# A nanobody on the helical face of ribosomal protein bS20

The surface this nanobody covers is a helical face of bacterial small ribosomal subunit protein bS20, where hydrophobic side chains lie among lysines and other polar residues. Every structure and binding effect described here is computed, not measured.

Target: MAHHKSAIKRIRTSEAARLRNRNNRSRMKTALKKWRDLIEEGKLEEAKLAFPKLMSHIMSLPAKGTLKKQTASRKISRLAVELQKAFASAQSQPTA

Starting nanobody: EVQLVESGGGLVQAGGSLRLSCVASGIISSLDQMAWYRQPPGNERDWVATIILVFTFYADSVKGRFTVSRDNAKNTLYLQMNSLEPEDTATYYCWDRERDIWGQGTLVTVSS

Predicted starting complex, target first:
């Protein structure tokens, strides 16, 4: 009886953490998609203005256990490259 | 091994200016992803500014007053702080995101 109640409590706590992490990853993917949509629509200044909040969102995930700090940093690096390439393509001719 | 050393802090009157430097030493690569944070007395570190590739970003509280820049030839990150206010009093740290390395900090005190 006592072991059964302890096991139930541990299961509920573990599932809450797992659900929270899944929700955090899903919210990040949604925010990322919205940001990439701005780039695809040519709204590059809007994408740049939104980038600090996106970075803050991604960098908050390591403290919540959703990502490792290095993974979050690399994701931000890759997104910055995407933004830079988009601005370069819109403002100058591609090299021949 | 890379080390970051901040300098340029000090006491300044409100309305004044300071320029902070952050010099990277050791095995040196580019300073493509750097940031400035600050820690007011008795508080947590707050984000101030970020430089990533060609982009610069600023916290709302410092926009228009602070400018981050980089000199890769000198492996130095700068923070130009203008129109300083007493609320800018803090220890300022530079952060290398790629290496997750912080400097030791430089104290800025803004008197009214």
């Amino acid at each position: 009886m006592a072991h059964h109640k302890s096991a139930i409590k541990r299961i509920r706590t573990s599932e809450a953490a797992r659900l929270r992490n899944r929700n955090n990853r899903s919210r990040m993917k949604t925010a990322l998609k919205k940001w990439r949509d701005l780039i695809e629509e040519g709204k590059l200044e809007e994408a740049k203005l939104a980038f600090p909040k996106l970075m803050s969102h991604i960098m908050s995930l390591p403290a919540k256990g959703t990502l490792k700090k290095q993974t979050a940093s690399r994701k931000i690096s890759r997104l910055a490259v995407e933004l830079q390439k988009a601005f370069a393509s819109a403002q100058s001719q591609p090299t021949a | 091994e890379v080390q970051l050393v901040e300098s340029g802090g000090g006491l300044v009157q409100a309305g004044g200016s300071l320029r902070l430097s952050c010099v990277a030493s050791g095995i040196i690569s580019s300073l493509d992803q750097m940031a400035w944070y600050r820690q007011p007395p008795g508080n947590e570190r707050d984000w101030v500014a970020t430089i990533i590739l060609v982009f610069t970003f600023y916290a709302d509280s410092v926009k228009g007053r602070f400018t981050v820049s980089r000199d890769n030839a000198k492996n130095t990150l700068y923070l130009q702080m203008n129109s300083l206010e007493p609320e800018d009093t803090a220890t300022y740290y530079c952060w290398d995101r790629e290496r997750d390395i912080w400097g030791q900090g430089t104290l800025v005190t803004v008197s009214s």

Numbering runs sequentially along each chain, without an antibody scheme. All swaps are in the binder, and each variant is compared with the template, the best design so far.

## The CDR2 and CDR3 loops

Problem: What does I52P/D100Q do to the starting design?

Solution: Predicted affinity is much lower. In the template, CDR2's I52 rests on target F51, M55 and A80, and CDR3's D100 forms a salt bridge with target K69. The variant has no reliable pose. Proline constrains the backbone and glutamine lacks the charge, so either could be responsible.

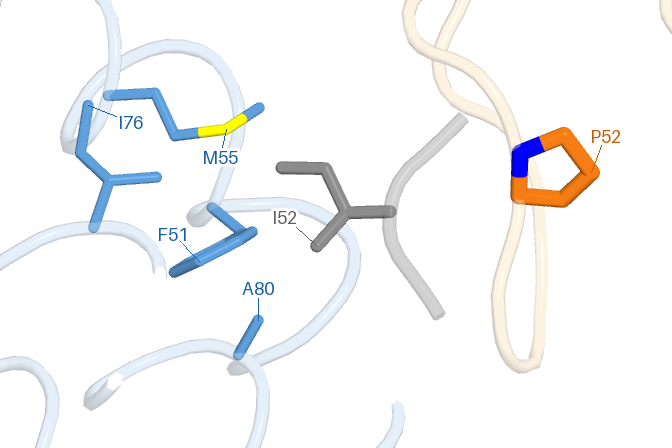
I52P near target F51, M55, I76 and A80, overlaid on the template's pose, with the old side chain gray, the new one orange and target residues blue. These views use one predicted model apiece and draw its polar contacts as dashes; a bond that most other predictions lack is treated as absent in the text.

Problem: How does F57I, in CDR2, fare?

Solution: It is predicted to bind far worse. The binder's F57 lies against target K48, F51, P52 and M55, and with isoleucine the complex cannot be placed confidently. Both side chains are hydrophobic, so the broad, flat ring probably matters.

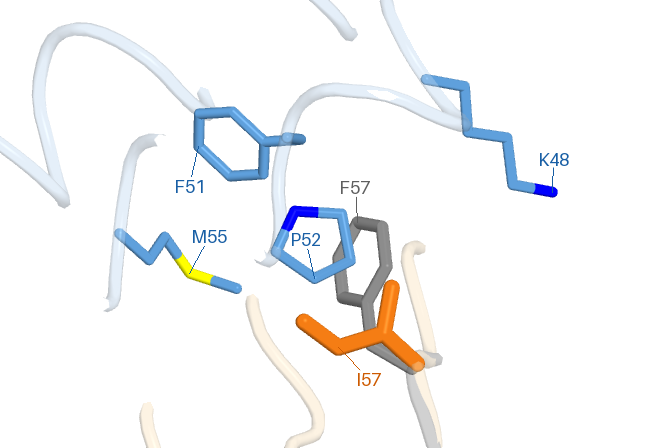
F57I overlaid on the template's pose, beside target K48, F51, P52 and M55.

Problem: What follows from R97Y, in CDR3?

Solution: Predicted affinity is lower. R97 only grazes target M55, S73 and I76. Tyrosine brings a backbone hydrogen bond to target S73, but the binder's I52 loses its packing on target M55, suggesting that the ring disturbs the neighbouring fit.

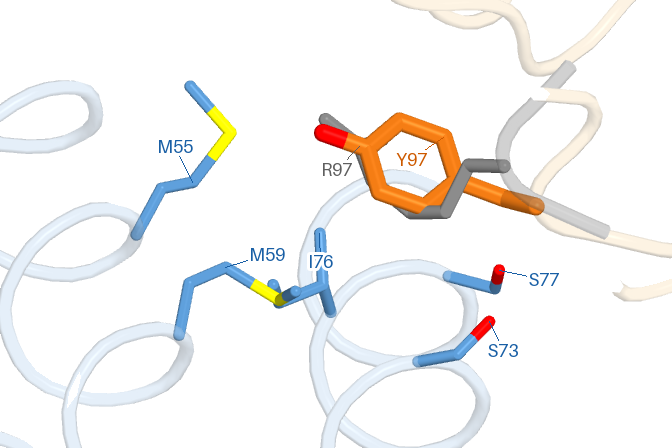
R97Y with target M55, S73 and I76.

Problem: And I52L/L53D, both in CDR2?

Solution: The pair is predicted to destabilize the complex severely, and no trustworthy pose emerges. In the template, L53 sits on target A80 and V81, beside I52. A charge on that nonpolar patch is plausibly costly, though leucine's different branching at 52 may contribute.

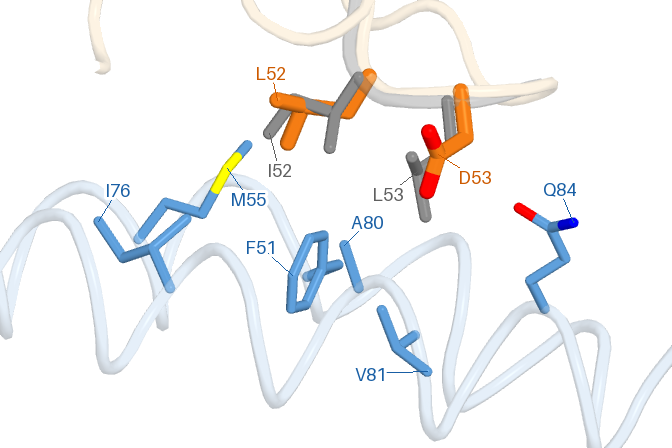
I52L/L53D overlaid on the template's pose, near target F51, M55, A80 and V81.

## CDR3 beside target K69 and S73

Problem: What is the effect of D100E?

Solution: The variant is predicted to bind worse. Glutamate still touches target K69 but does not make aspartate's salt bridge. The charge is unchanged, so the extra methylene probably misplaces the carboxylate.

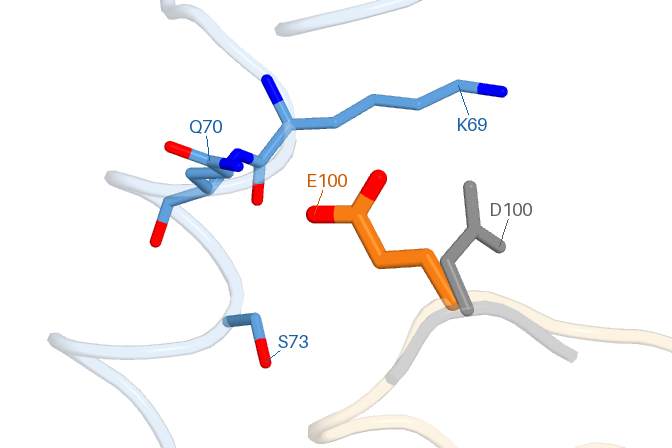
D100E with target K69, Q70 and S73.

Problem: How does R97W/D100Y compare with the template?

Solution: Predicted affinity is about the same, and the template stays. W97 packs against target M55, M59 and I76. Y100 trades the salt bridge for packing on target P62 and K69 and a hydrogen bond to the backbone of target M59. Binder W47, T50 and W95 also gain contact with target P52, M55 and M59, respectively. These additions do not explain the unchanged result.

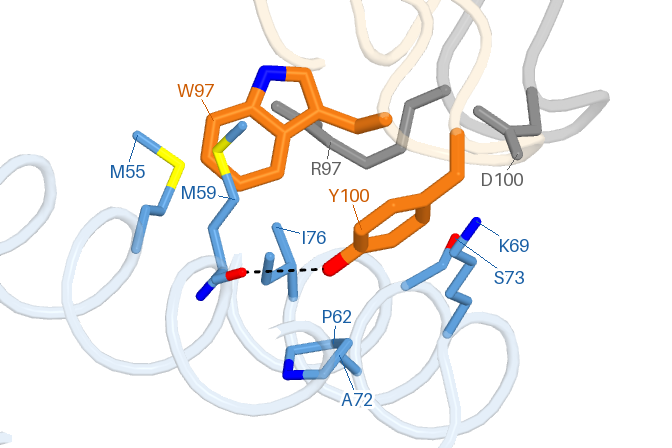
R97W/D100Y among target M55, M59, P62, K69 and I76.

Problem: What about R97G/D100Y?

Solution: Predicted affinity is higher, and this becomes the template. G97 just brushes target S73, while Y100 lies on target P62 and K69. Binder W47 and T50 gain packing on target P52 and M55. Only position 97 differs from the previous variant, so glycine suits this setting better than tryptophan, perhaps by giving the loop room to settle.

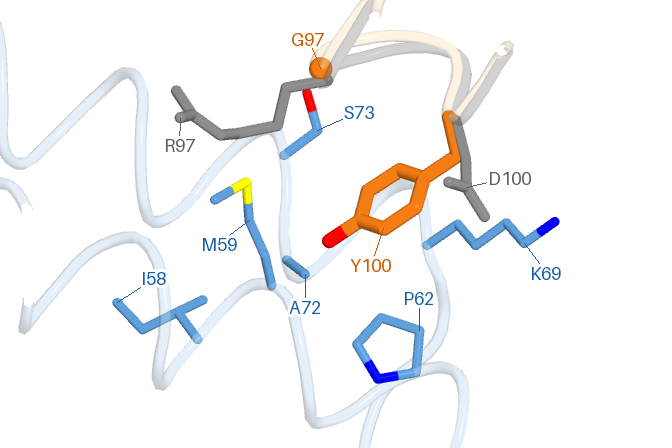
R97G/D100Y near target M59, P62, K69 and S73, with the old binder overlaid on the new pose.

## Around target I76, A80 and F87

Problem: What happens with F55S/Y100N?

Solution: It is predicted to bind much worse, with no dependable pose. In the template, CDR2's F55 covers target K48, L83, Q84 and F87, and Y100 covers target P62 and K69. Small polar side chains probably cannot replace that packing, although the two losses cannot be separated.

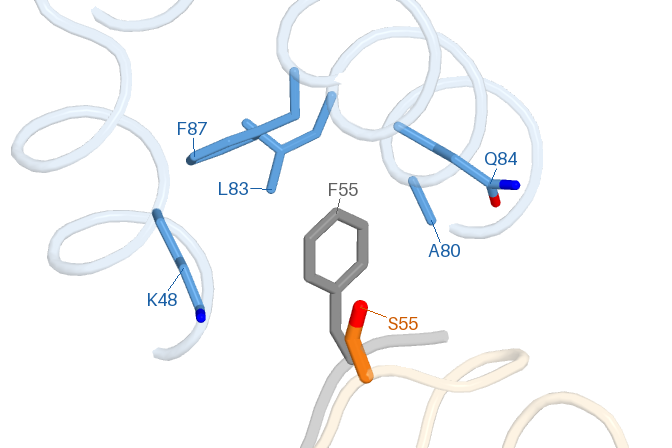
F55S overlaid on the template's pose, with target K48, L83, Q84 and F87.

Problem: How does L53F perform?

Solution: Predicted affinity falls sharply. Leucine contacts target A80 and V81, whereas phenylalanine contacts A80 and S77. The rigid ring seems to fit this spot poorly, giving up a hydrophobic partner for a polar one.

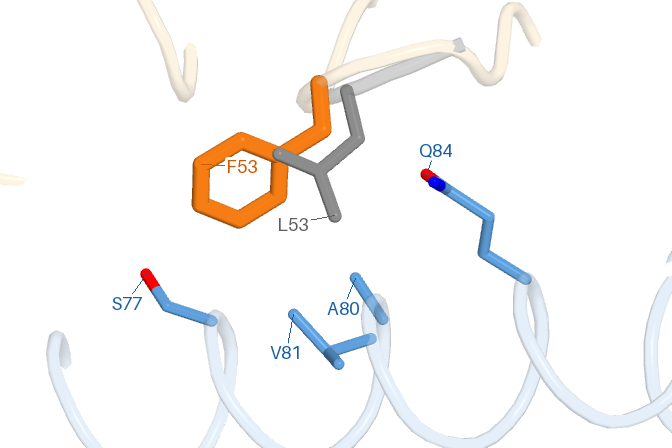
L53F with target S77, A80 and V81.

Problem: What comes of I52Y/W95I?

Solution: A large destabilization of the complex is predicted, and the binding pose is uncertain. The template's I52 nestles among target F51, M55, I76 and A80, while CDR3's W95 rests on target M59. Tyrosine may crowd the first site, or isoleucine may fall short of the second.

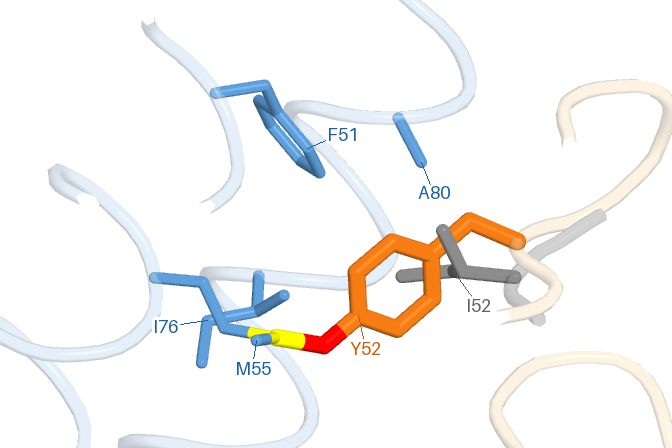
I52Y beside target F51, M55, I76 and A80.

Problem: What does Q33H, in CDR1, do?

Solution: It is predicted to stabilize the complex, and the swap is carried forward. Histidine keeps glutamine's packing on target I76 and adds a hydrogen bond to target S77. Backbone hydrogen bonds also appear from binder V54 to target Q84 and from binder G97 to target S73, while W47 and T50 lose their packing on target P52 and M55. A compact, polar ring appears to suit this mixed surface.

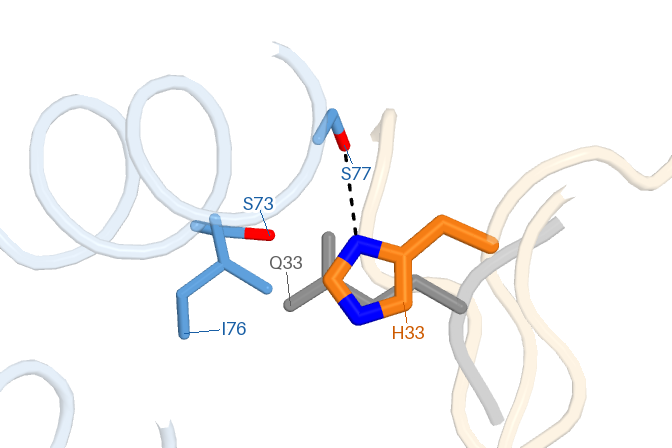
Q33H with target S73, I76 and S77.

Problem: How does L53F/F55M turn out?

Solution: Predicted affinity is far lower, and no pose is convincing. The template's L53 packs on target A80, V81 and Q84, and its F55 on target K48, L83, Q84 and F87. L53F was already very costly alone, so this says little about methionine.

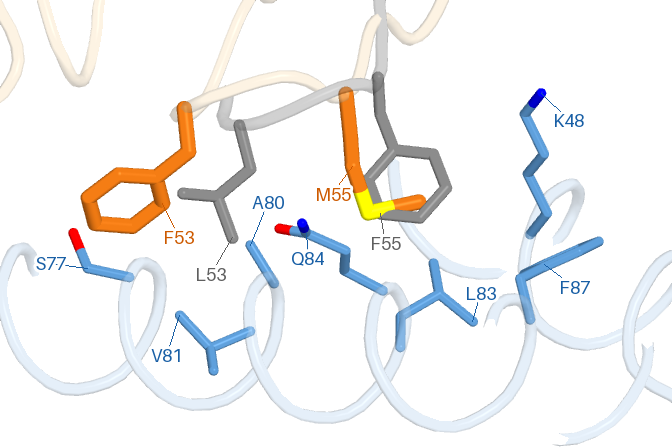
L53F/F55M among target K48, A80, V81, L83, Q84 and F87.

## The patches at target F51 and K69

Problem: What is the result of F57L/Y100L?

Solution: The variant is predicted to bind far worse and has no well-defined pose. It removes the ring lying on target K48, F51, P52 and M55, and the one now touching target K69 and Q70. As with F57I, an aliphatic side chain may cover too little, though Y100L could share the cost.

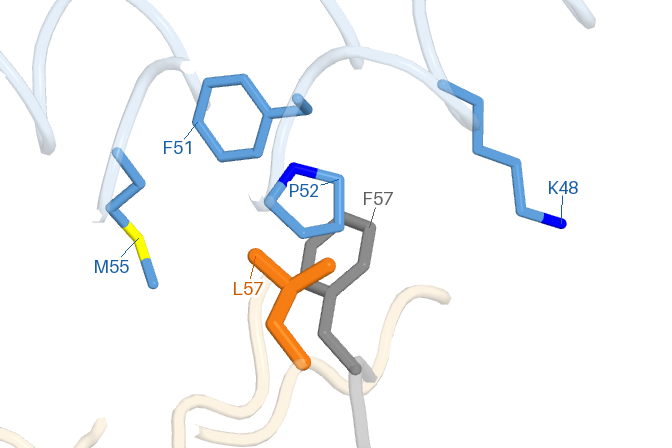
F57L with target K48, F51, P52 and M55.

Problem: Where does F57H/G97Y lead?

Solution: To much lower predicted affinity, without a credible pose. Histidine is smaller and more polar than the phenylalanine on the target's F51 patch. Tyrosine, already unfavorable at 97, replaces a glycine whose backbone hydrogen-bonds to target S73. Either swap could hurt.

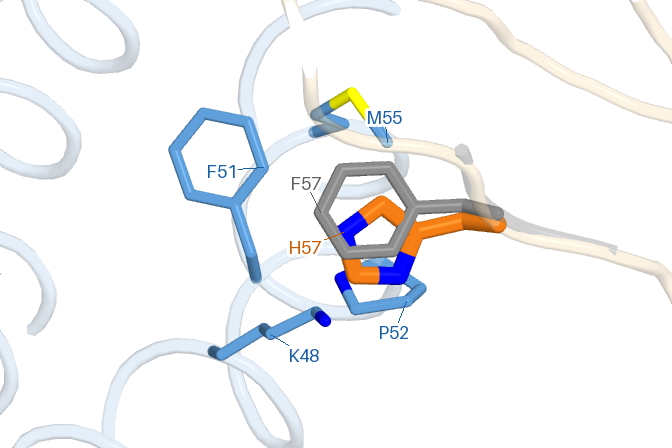
F57H overlaid on the template's pose, near target K48, F51, P52 and M55.

Problem: How does V54I/Y100D fare?

Solution: It is predicted to bind worse. In CDR2, I54 keeps valine's packing and backbone hydrogen bond with target Q84. D100 restores the salt bridge to target K69 but loses tyrosine's contact with Q70. This hints that ring packing is worth more here than charge pairing, though V54I is not tested alone.

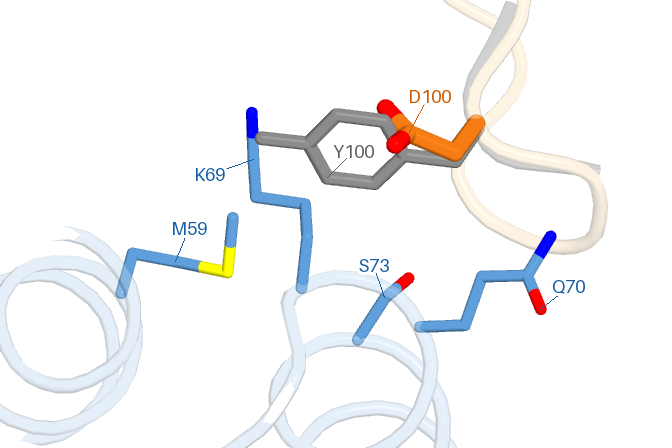
Y100D with target M59, K69, Q70 and S73.

Problem: What does I52N/F57E do?

Solution: It is predicted to destabilize the complex greatly. The binder adopts a different pose: position 52 leaves target I76 and A80 and merely skims M59, while position 57 moves from the target's F51 patch to K69 and Q70. Polar replacements probably remove the hydrophobic packing that holds the original orientation.

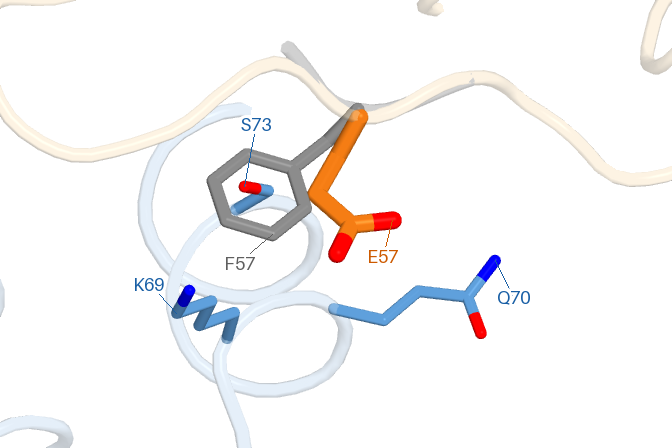
F57E near target K69, Q70 and S73, with the old binder overlaid on the new pose.

Problem: What follows from E98S/Y100W, both in CDR3?

Solution: Predicted affinity is higher, and both swaps are kept. S98, like glutamate, hardly meets target S73. Where tyrosine touched target K69 and Q70, tryptophan spreads across M59, P62, K69 and A72. Binder W47 regains target P52, while the hydrogen bonds to target S77 and Q84 disappear, as does I52's packing on target I76. The larger ring is a plausible cause of the gain, but neither swap is isolated.

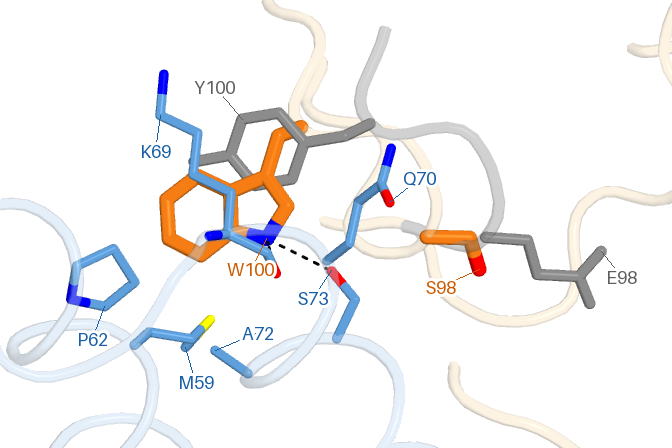
E98S/Y100W among target M59, P62, K69, A72 and S73.

## The whole interface

The best design carries Q33H/R97G/E98S/D100W. It is predicted to bind far better than the start, with a confidently modelled interface.

Final nanobody: EVQLVESGGGLVQAGGSLRLSCVASGIISSLDHMAWYRQPPGNERDWVATIILVFTFYADSVKGRFTVSRDNAKNTLYLQMNSLEPEDTATYYCWDGSRWIWGQGTLVTVSS

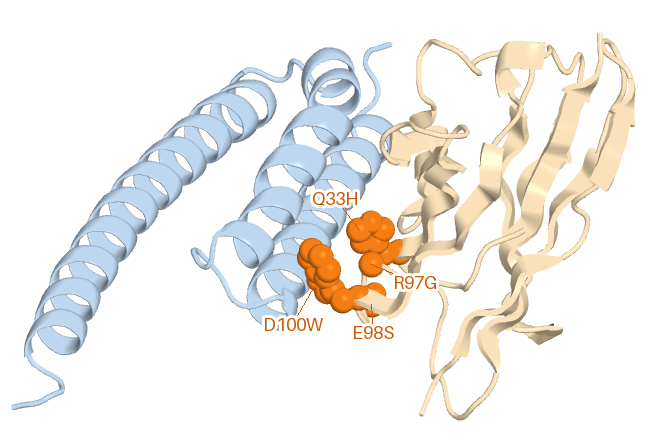
The final complex, with the target pale blue, the binder pale orange and side chains that differ from the start as orange spheres.

The predictions favor keeping CDR2 hydrophobic and closely fitted: F57 on target K48, F51, P52 and M55, F55 on target L83, Q84 and F87, and I52 and L53 around target A80. Single swaps support F57 and L53, while the evidence for I52 and F55 comes only from pairs.

Elsewhere they favor histidine at 33 against target I76, glycine at 97 beside target S73, and a large aromatic at 100 over target P62 and K69, here paired with serine at 98. Binder W47 and W95 add packing on target P52 and M59.

They argue against replacing the ring at 57, adding one at 53 or 97, putting glutamate at 100, or making CDR2's hydrophobic contacts polar. On this surface, the fit of a side chain appears to matter more than the number of contacts it makes.